# Side-chain changes in a minibinder against a DNA polymerase III delta domain

A methionine lies on a strand of this target, offering a flexible, greasy side chain among nearby phenylalanines and a leucine-bearing loop. The target is a DNA polymerase III delta N-terminal domain-containing protein from Candidatus Woesebacteria, and the binder is an 86-residue miniprotein. All structures and outcomes here came from prediction, and none from a lab measurement.

Target sequence: MHAFLFVGQNPEGTDEAIQTQIKKLGVAVMEFPLQKIEQVRSLDSFANLKLTKPTAIVVKDIDTATVSAQNAFLKNLEEPQENLYYLLTCRSKKAVLPTILSRCQTIEVKGSGFSDSKKILEFIKMPPEEKLAILDKIRNRDEAVAFSESFILSCHDLLHKTRDKHSLLAKYLKAGGLTLTRLKANGNVSLQLTNLVVNLS

Starting binder: SERAREIAEKEKNGEIIKFDALTSLTREEAIEYIDELIAAIKELGEEDVQLNLEIFLNNGILSEEDAEELAERIEEAAEEAEEESN

Modelled complex:
């Protein structure tokens, strides 16, 4: 099998799955954008090179690509070049063409490294602009709710596992809970995530 | 330049390289990038460095003259690295 589709709601999880697969395959790696049909030409040009070493083409978020872009990309899966692998990600299979799905080994990615308690501390310590850059990757209400729930769970786990910084963790748990409540009450996604960053300062 | 060195460090470390980042390099940056990869040719291998050179040629970043000159330097470095592994 030369093509893999990693399905997961959290980009950190699918990124980790890609890295694991790269190590298993022992491949060189190049990431290509594939949102619009115009971007397929660069990928096709690379895929037509005579590769003497196993190489993986990484395309993230193929479910956000236009139907035209996905159709133009399809030929790469139908007539695979020697020494080429395709590592694709999506958040939802619903927007991925069935013809692409049928040519990929689908791998469901469970969990997220972001829900790791240590990663939450790293997030909290970031400058506000870095926090906002991470949260700008959240594209809809469902993802914002999932992030907020993961943040709350991580803070809760830390609060029960450590004696240090209880008042700080309780403050963060309250901030996360407020954000989650407001998101579920149909609050503006971007505004609520920005308010979370402010409340973590 | 700092861009060329940053991308070259990612390549040396086996990190994922974004194609757009590579093709955004100027001619001078692309030459610097290839020179950085040549310096690490024992770890990377001749084929990987030649592939990066072909990317710059096929995308109009380097001329055929530039590519031939660099290809010769890649071949010389690869031969030198091979002799050391005997």
């Amino acid at each position: 099998m030369h093509a893999f589709l990693f399905v997961g709601q959290n980009p950190e999880g699918t990124d980790e799955a890609i890295q694991t697969q790269i190590k298993k395959l022992g491949v060189a790696v190049m990431e290509f954008p594939l949102q619009k049909i115009e971007q397929v030409r660069s990928l096709d040009s690379f895929a037509n090179l005579k590769l003497t070493k196993p190489t993986a083409i990484v395309v993230k978020d193929i479910d956000t690509a236009t139907v035209s872009a996905q159709n133009a990309f399809l030929k790469n899966l139908e007539e695979p070049q020697e020494n080429l692998y395709y590592l694709l990600t999506c958040r939802s299979k619903k927007a991925v063409l069935p013809t692409i799905l049928s040519r990929c080994q689908t791998i469901e990615v469970k969990g997220s490294g972001f829900s790791d308690s240590k990663k939450i501390l790293e997030f909290i310590k970031m400058p506000p602009e870095e926090k906002l850059a991470i949260l700008d990757k959240i594209r809809n209400r469902d993802e914002a709710v999932a992030f907020s729930e993961s943040f709350i769970l991580s803070c809760h786990d830390l609060l029960h596992k450590t004696r240090d910084k209880h008042s700080l963790l309780a403050k963060y748990l309250k901030a996360g809970g407020l954000t989650l409540t407001r998101l579920k009450a149909n609050g503006n996604v971007s505004l609520q995530l920005t308010n979370l960053v402010v409340n973590l300062s | 330049s700092e861009r060329a060195r940053e991308i070259a460090e990612k390549e040396k470390n086996g990190e994922i390289i974004k194609f757009d980042a590579l093709t955004s390099l100027t001619r001078e940056e692309a030459i610097e990038y290839i020179d950085e990869l040549i310096a690490a040719i024992k770890e990377l291998g001749e084929e990987d460095v030649q592939l990066n050179l072909e990317i710059f040629l096929n995308n109009g970043i380097l001329s055929e003259e530039d590519a031939e000159e660099l290809a010769e330097r890649i071949e010389e470095a690869a031969e030198e690295a091979e002799e050391e592994s005997n």

In the starting model, binder I17 and F19 made backbone hydrogen bonds with target E31, while F19 rested against target M30, F32 and S42. The binder's fourth helix reached target F46 and the loop from L49 to K53. Each design was made from and compared with the current lead, initially this starting binder.

## D to E at position 20

The binder was changed from D to E at position 20, with no net effect on predicted binding. Both side chains touched target P33 from the binder's second helix. The extra methylene kept the charge and found no new partner, and the lead kept D20.

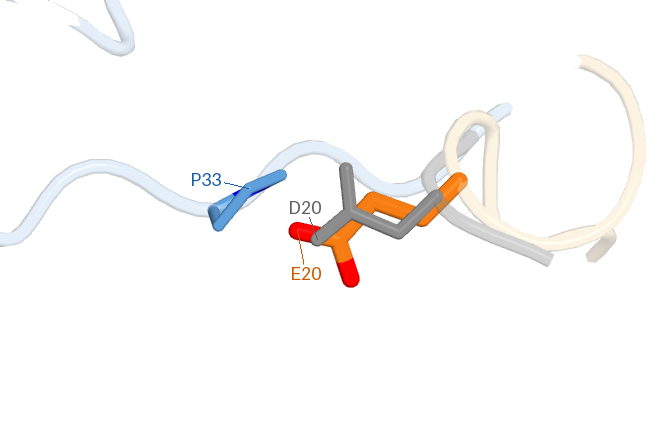
D to E at position 20 beside target P33, with the old side chain gray, the new one orange and target residues blue. In every panel, a dashed line is a polar contact in that particular model; the text counts only contacts that most of the models share.

## D to A at position 48

What D to A at position 48 produced was weaker predicted binding. Binder D48, in the fourth helix, had formed a salt bridge with target K53. Alanine cannot pair with a lysine's charge, which probably explained why this design could not be placed reliably. D48 stayed.

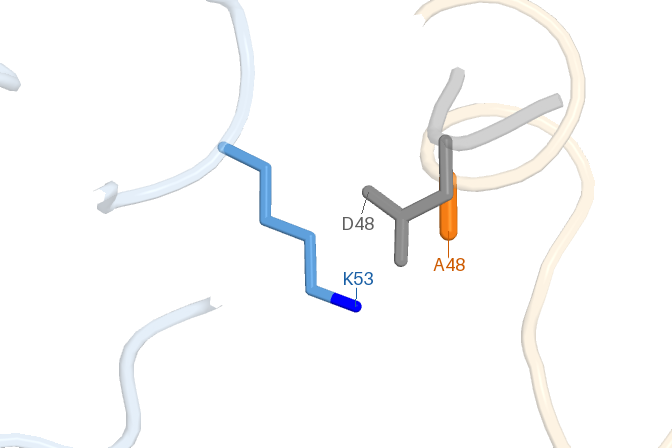
D to A at position 48, with target K53.

## E to P at position 47

Next came E to P at position 47, and predicted affinity improved. Binder E47 had touched target T52, whereas proline had no consistent partner. Binder L51 also lost its contacts with target L49 and L51. These losses did not explain the gain, but the design became the current lead.

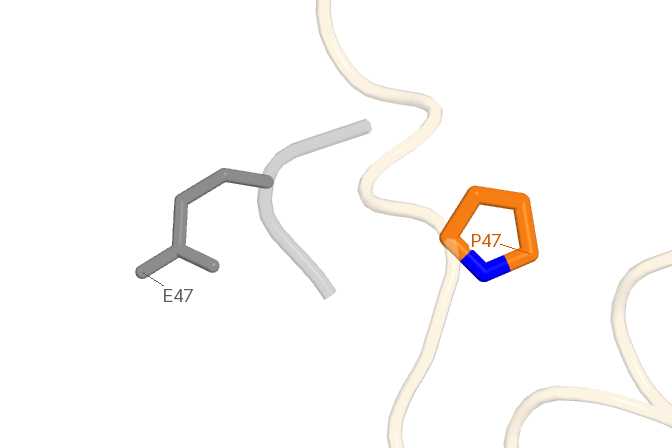
E to P at position 47, with the old binder laid onto the new pose and no target residue close enough to draw.

## F to Y at position 19, E to D at position 54

The design with F to Y at position 19 and E to D at position 54 behaved as an improved binder in the model. Tyrosine kept phenylalanine's contacts in the lead, with target M30, F32, S42 and F46, and its backbone bond to E31. Binder E54 had grazed target L51 and T52, while the shorter D54 made no lasting contact. Neither change could be credited alone, and both were carried forward.

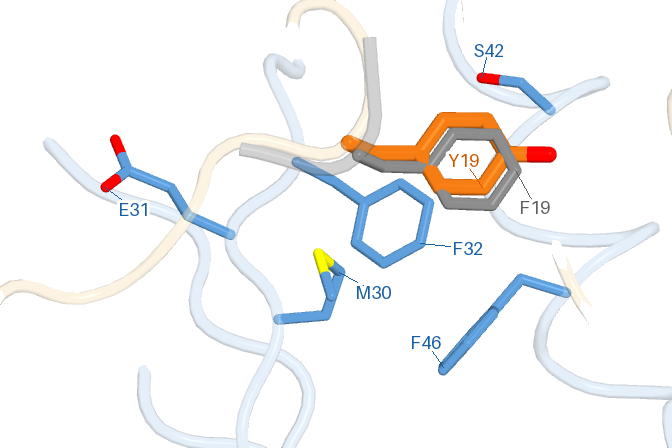
F to Y at position 19, with target M30, E31, F32, S42 and F46.

## N to Y at position 52

N to Y at position 52 was worth a look because it impaired predicted binding. Binder N52 had only brushed target M30. Tyrosine made fuller contact there, but neighboring binder L51 lost target F46, suggesting that the bulky ring disturbed the helix's fit. The lead kept N52.

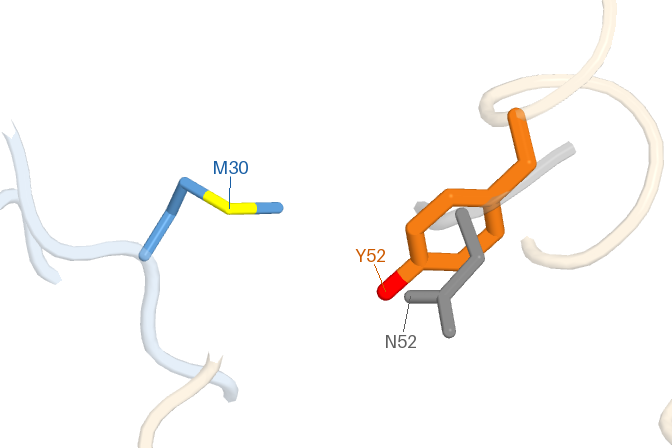
N to Y at position 52, with target M30.

## Y to S at position 19

The short version for Y to S at position 19: likely much worse binding. Binder Y19 had spread its ring across target M30, F32, S42 and F46. Small, polar serine presumably left that largely hydrophobic patch uncovered, and the model found no convincing arrangement. Y19 stayed.

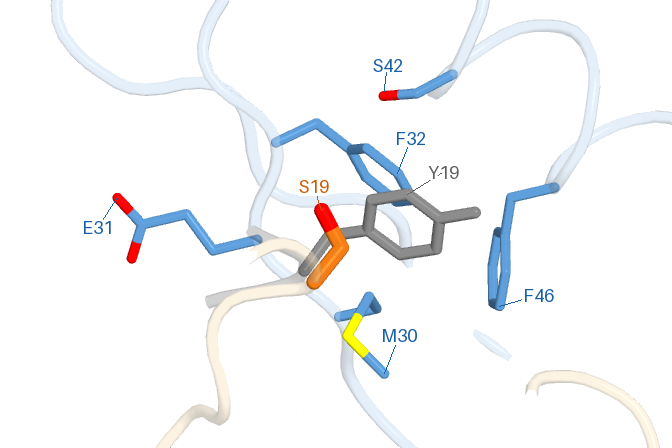
Y to S at position 19, with target M30, E31, F32, S42 and F46.

## G to E at 14, K to R at 18, D to N at 48, L to F at 51

This design combined G to E at position 14, K to R at position 18, D to N at position 48 and L to F at position 51. A large drop in predicted binding followed. In the lead, binder G14 had made a backbone hydrogen bond to target Q19, K18 had touched target E31, and D48 had paired with target K53. Binder L51 had sat against target M30 and F46.

The design had no dependable placement. Lost charge at 48 or crowding at 51 was plausible, but no single change could be blamed, and none was kept.

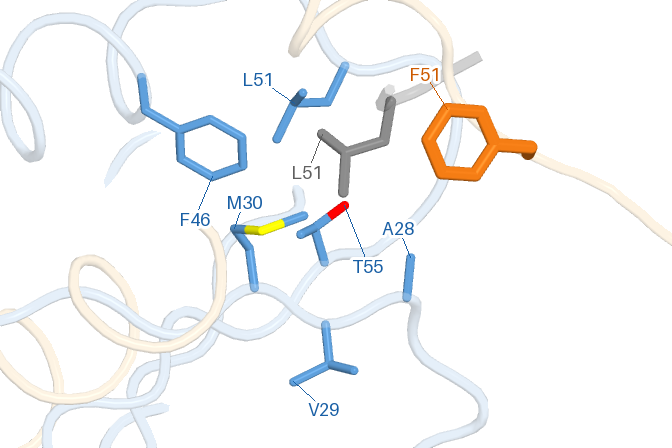
L to F at position 51, laid onto the earlier design's pose, with target A28, V29, M30, F46, L51 and T55.

## N to G at position 58

N to G at position 58 produced tighter predicted binding. Binder N58 had hydrogen-bonded to target S45 and leaned on L49, whereas glycine only skimmed L49. Elsewhere, binder I16 gained target M30, Q50 gained target T52 and D54 gained target L51, while D20 lost target P33. Removing the side chain may have let the fourth helix settle against the target's loop. This became the current lead.

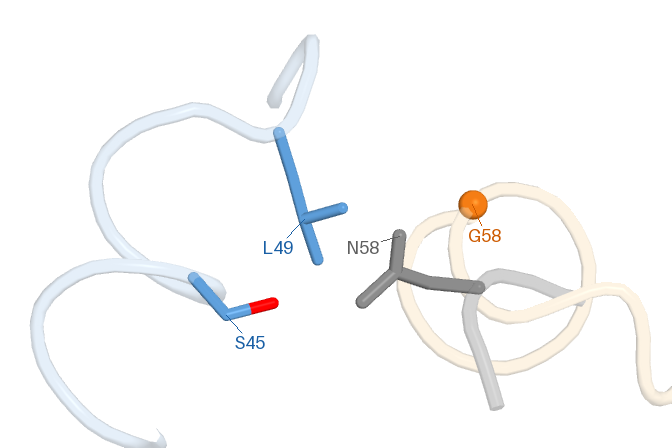
N to G at position 58, with target S45 and L49.

## P to K at position 47, D to A at position 48

With P to K at position 47 and D to A at position 48, predicted affinity held about level. Unlike proline, binder K47 hydrogen-bonded to the backbone of target G26 and lay against K53. A48 gave up the salt bridge and just reached target A28, but binder E46 now paired with K53. That replacement may explain why alanine was tolerated here and not earlier.

Binder Y19 also gained target L49 and D54 gained target T52, while I16 lost target V29 and both I16 and I17 lost M30. The lead was unchanged.

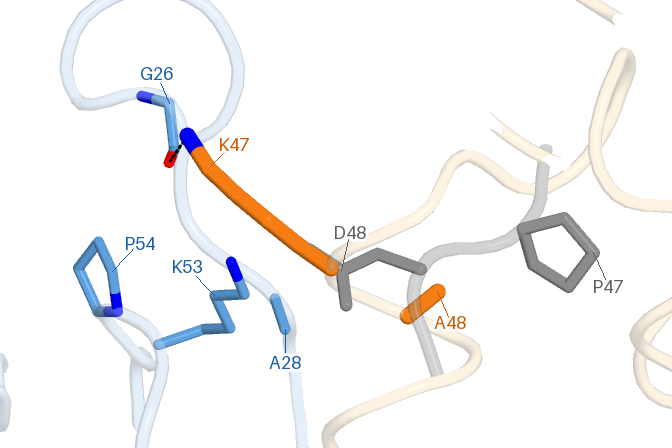
P to K at position 47 and D to A at position 48, with the old binder laid onto the new pose and target G26, A28, K53 and P54.

## K to P at 18, T to I at 23, P to K at 47, D to A at 48

The design with K to P at position 18, T to I at position 23, P to K at position 47 and D to A at position 48 was modelled as an improved binder. Binder K18 had touched target E31, while P18 lightly met M30. Position 23 had no regular partner before or after. K47 and A48 repeated their contacts from the previous design, and I16 and I17 shed the same ones. Binder Y19 and I55 gained target L49, and D54 gained target T52.

Since the changes at 47 and 48 had been neutral as a pair, the gain seemed to need P18, I23 or both. Proline may have stiffened the loop leading into Y19. All four changes entered the current lead.

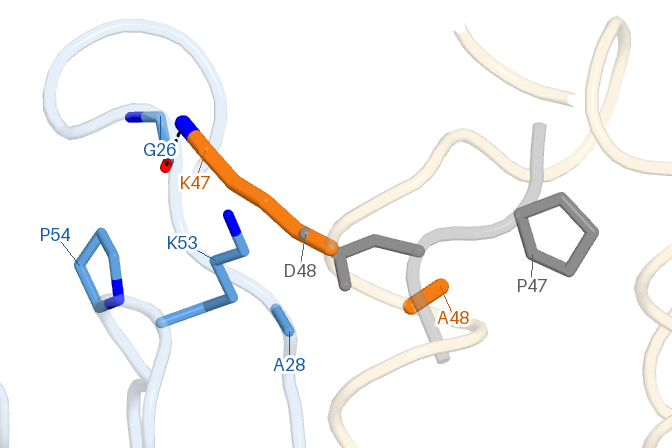
P to K at position 47 and D to A at position 48 in this design, with the old binder laid onto the new pose and target G26, A28, K53 and P54.

## D to G at position 54

D to G at position 54 deserved a look, as it severely impaired predicted binding. By now binder D54 rested against target L51 and T52 and hydrogen-bonded to both the backbone and side chain of T52. Glycine removed the carboxylate, probably releasing that loop, and the binder's placement became uncertain. D54 stayed.

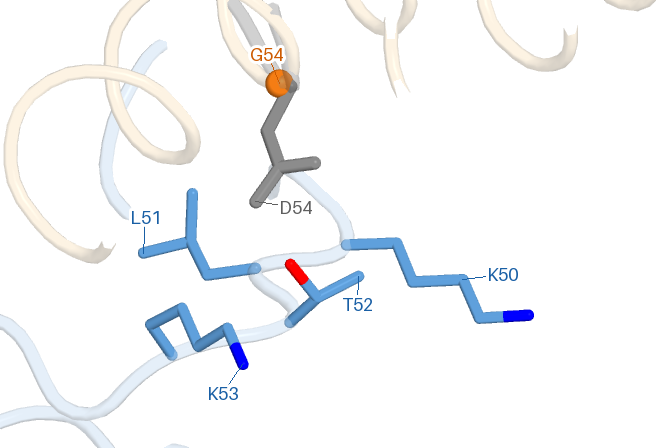
D to G at position 54, laid onto the earlier design's pose, with target K50, L51, T52 and K53.

## Y to L at position 19

In short, Y to L at position 19 meant much worse predicted binding. Binder Y19 now covered target M30, F32, F46 and L49. Leucine is hydrophobic too, yet gave no reliable complex, suggesting that the patch needed a broad, flat ring. The change was dropped.

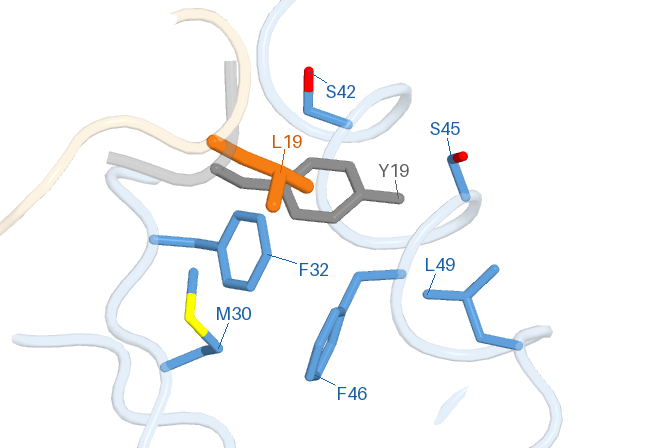
Y to L at position 19, laid onto the earlier design's pose, with target M30, F32, S42, S45, F46 and L49.

## Y to S at position 19, in the newer lead

The binder was again changed from Y to S at position 19, and predicted binding fell sharply. No trustworthy arrangement emerged. The contacts gained since the earlier attempt apparently could not replace the ring on target M30, F32, F46 and L49, so Y19 remained.

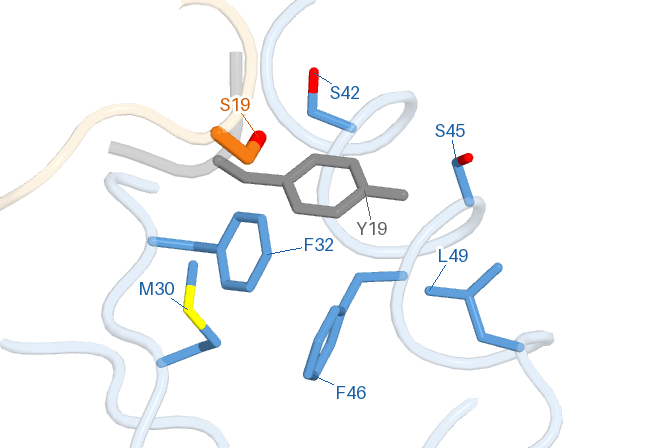
Y to S at position 19, laid onto the earlier design's pose, with target M30, F32, S42, S45, F46 and L49.

## D to L at position 54

What D to L at position 54 produced was far weaker predicted binding. Leucine resembles aspartate in shape, but its side chain cannot hydrogen-bond to target T52, and the model could not settle on a complex. Together with the glycine result, this pointed to a need for polar bonding rather than bulk. The lead kept D54.

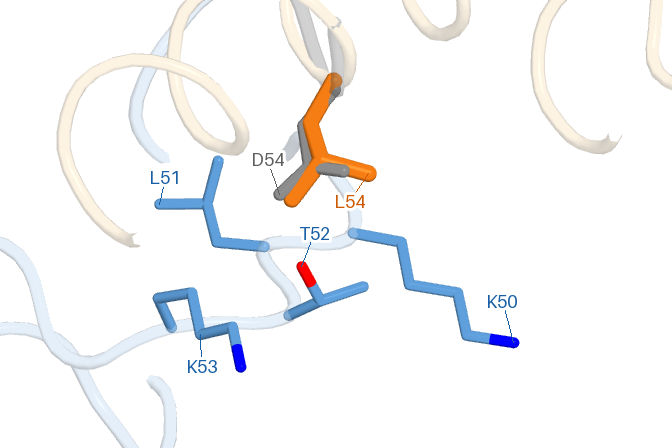
D to L at position 54, laid onto the earlier design's pose, with target K50, L51, T52 and K53.

## Y to V at position 19

With Y to V at position 19, predicted affinity worsened greatly. Short, branched valine probably could not span target M30, F32, F46 and L49 as tyrosine had, and the binder had no clear placement. The change was not kept.

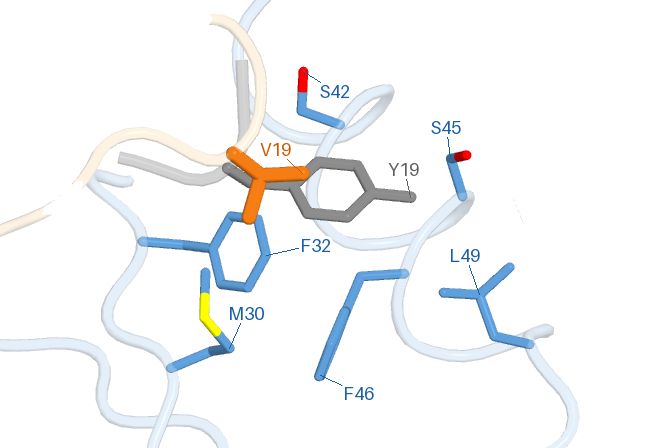
Y to V at position 19, laid onto the earlier design's pose, with target M30, F32, S42, S45, F46 and L49.

## The best design and what this target wants

The best design carried P18, Y19, I23, K47, A48, D54 and G58. It had a confidently modelled interface and was predicted to bind far better than the start.

Final binder: SERAREIAEKEKNGEIIPYDALISLTREEAIEYIDELIAAIKELGEKAVQLNLDIFLGNGILSEEDAEELAERIEEAAEEAEEESN

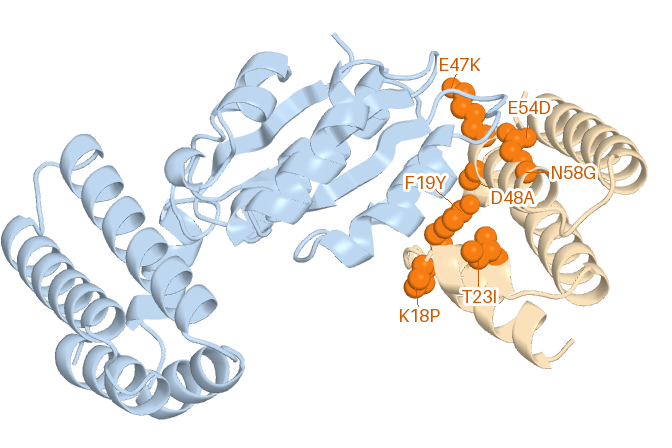
The whole final complex, with the target pale blue, the binder pale orange and side chains that differ from the start as orange spheres.

The predictions favor an aromatic ring at binder position 19, over target M30, F32, F46 and L49. Tyrosine and phenylalanine both served, while serine, leucine and valine were heavily penalized. Binder L22, L51 and I55 added aliphatic contacts around M30, with the latter two also reaching F46.

Along the target's loop, the predictions favor aspartate at binder position 54 to hydrogen-bond with T52, which binder Q50 also bonded. They also favor an acidic partner for target K53, supplied first by binder D48 and finally by E46, with K47 reaching the target's G26 backbone. Glycine was preferred to asparagine at position 58.

The changes to avoid, on these predictions, are losing the ring at 19, putting glycine or leucine at 54, placing a bulky tyrosine at 52, and leaving target K53 without an acid.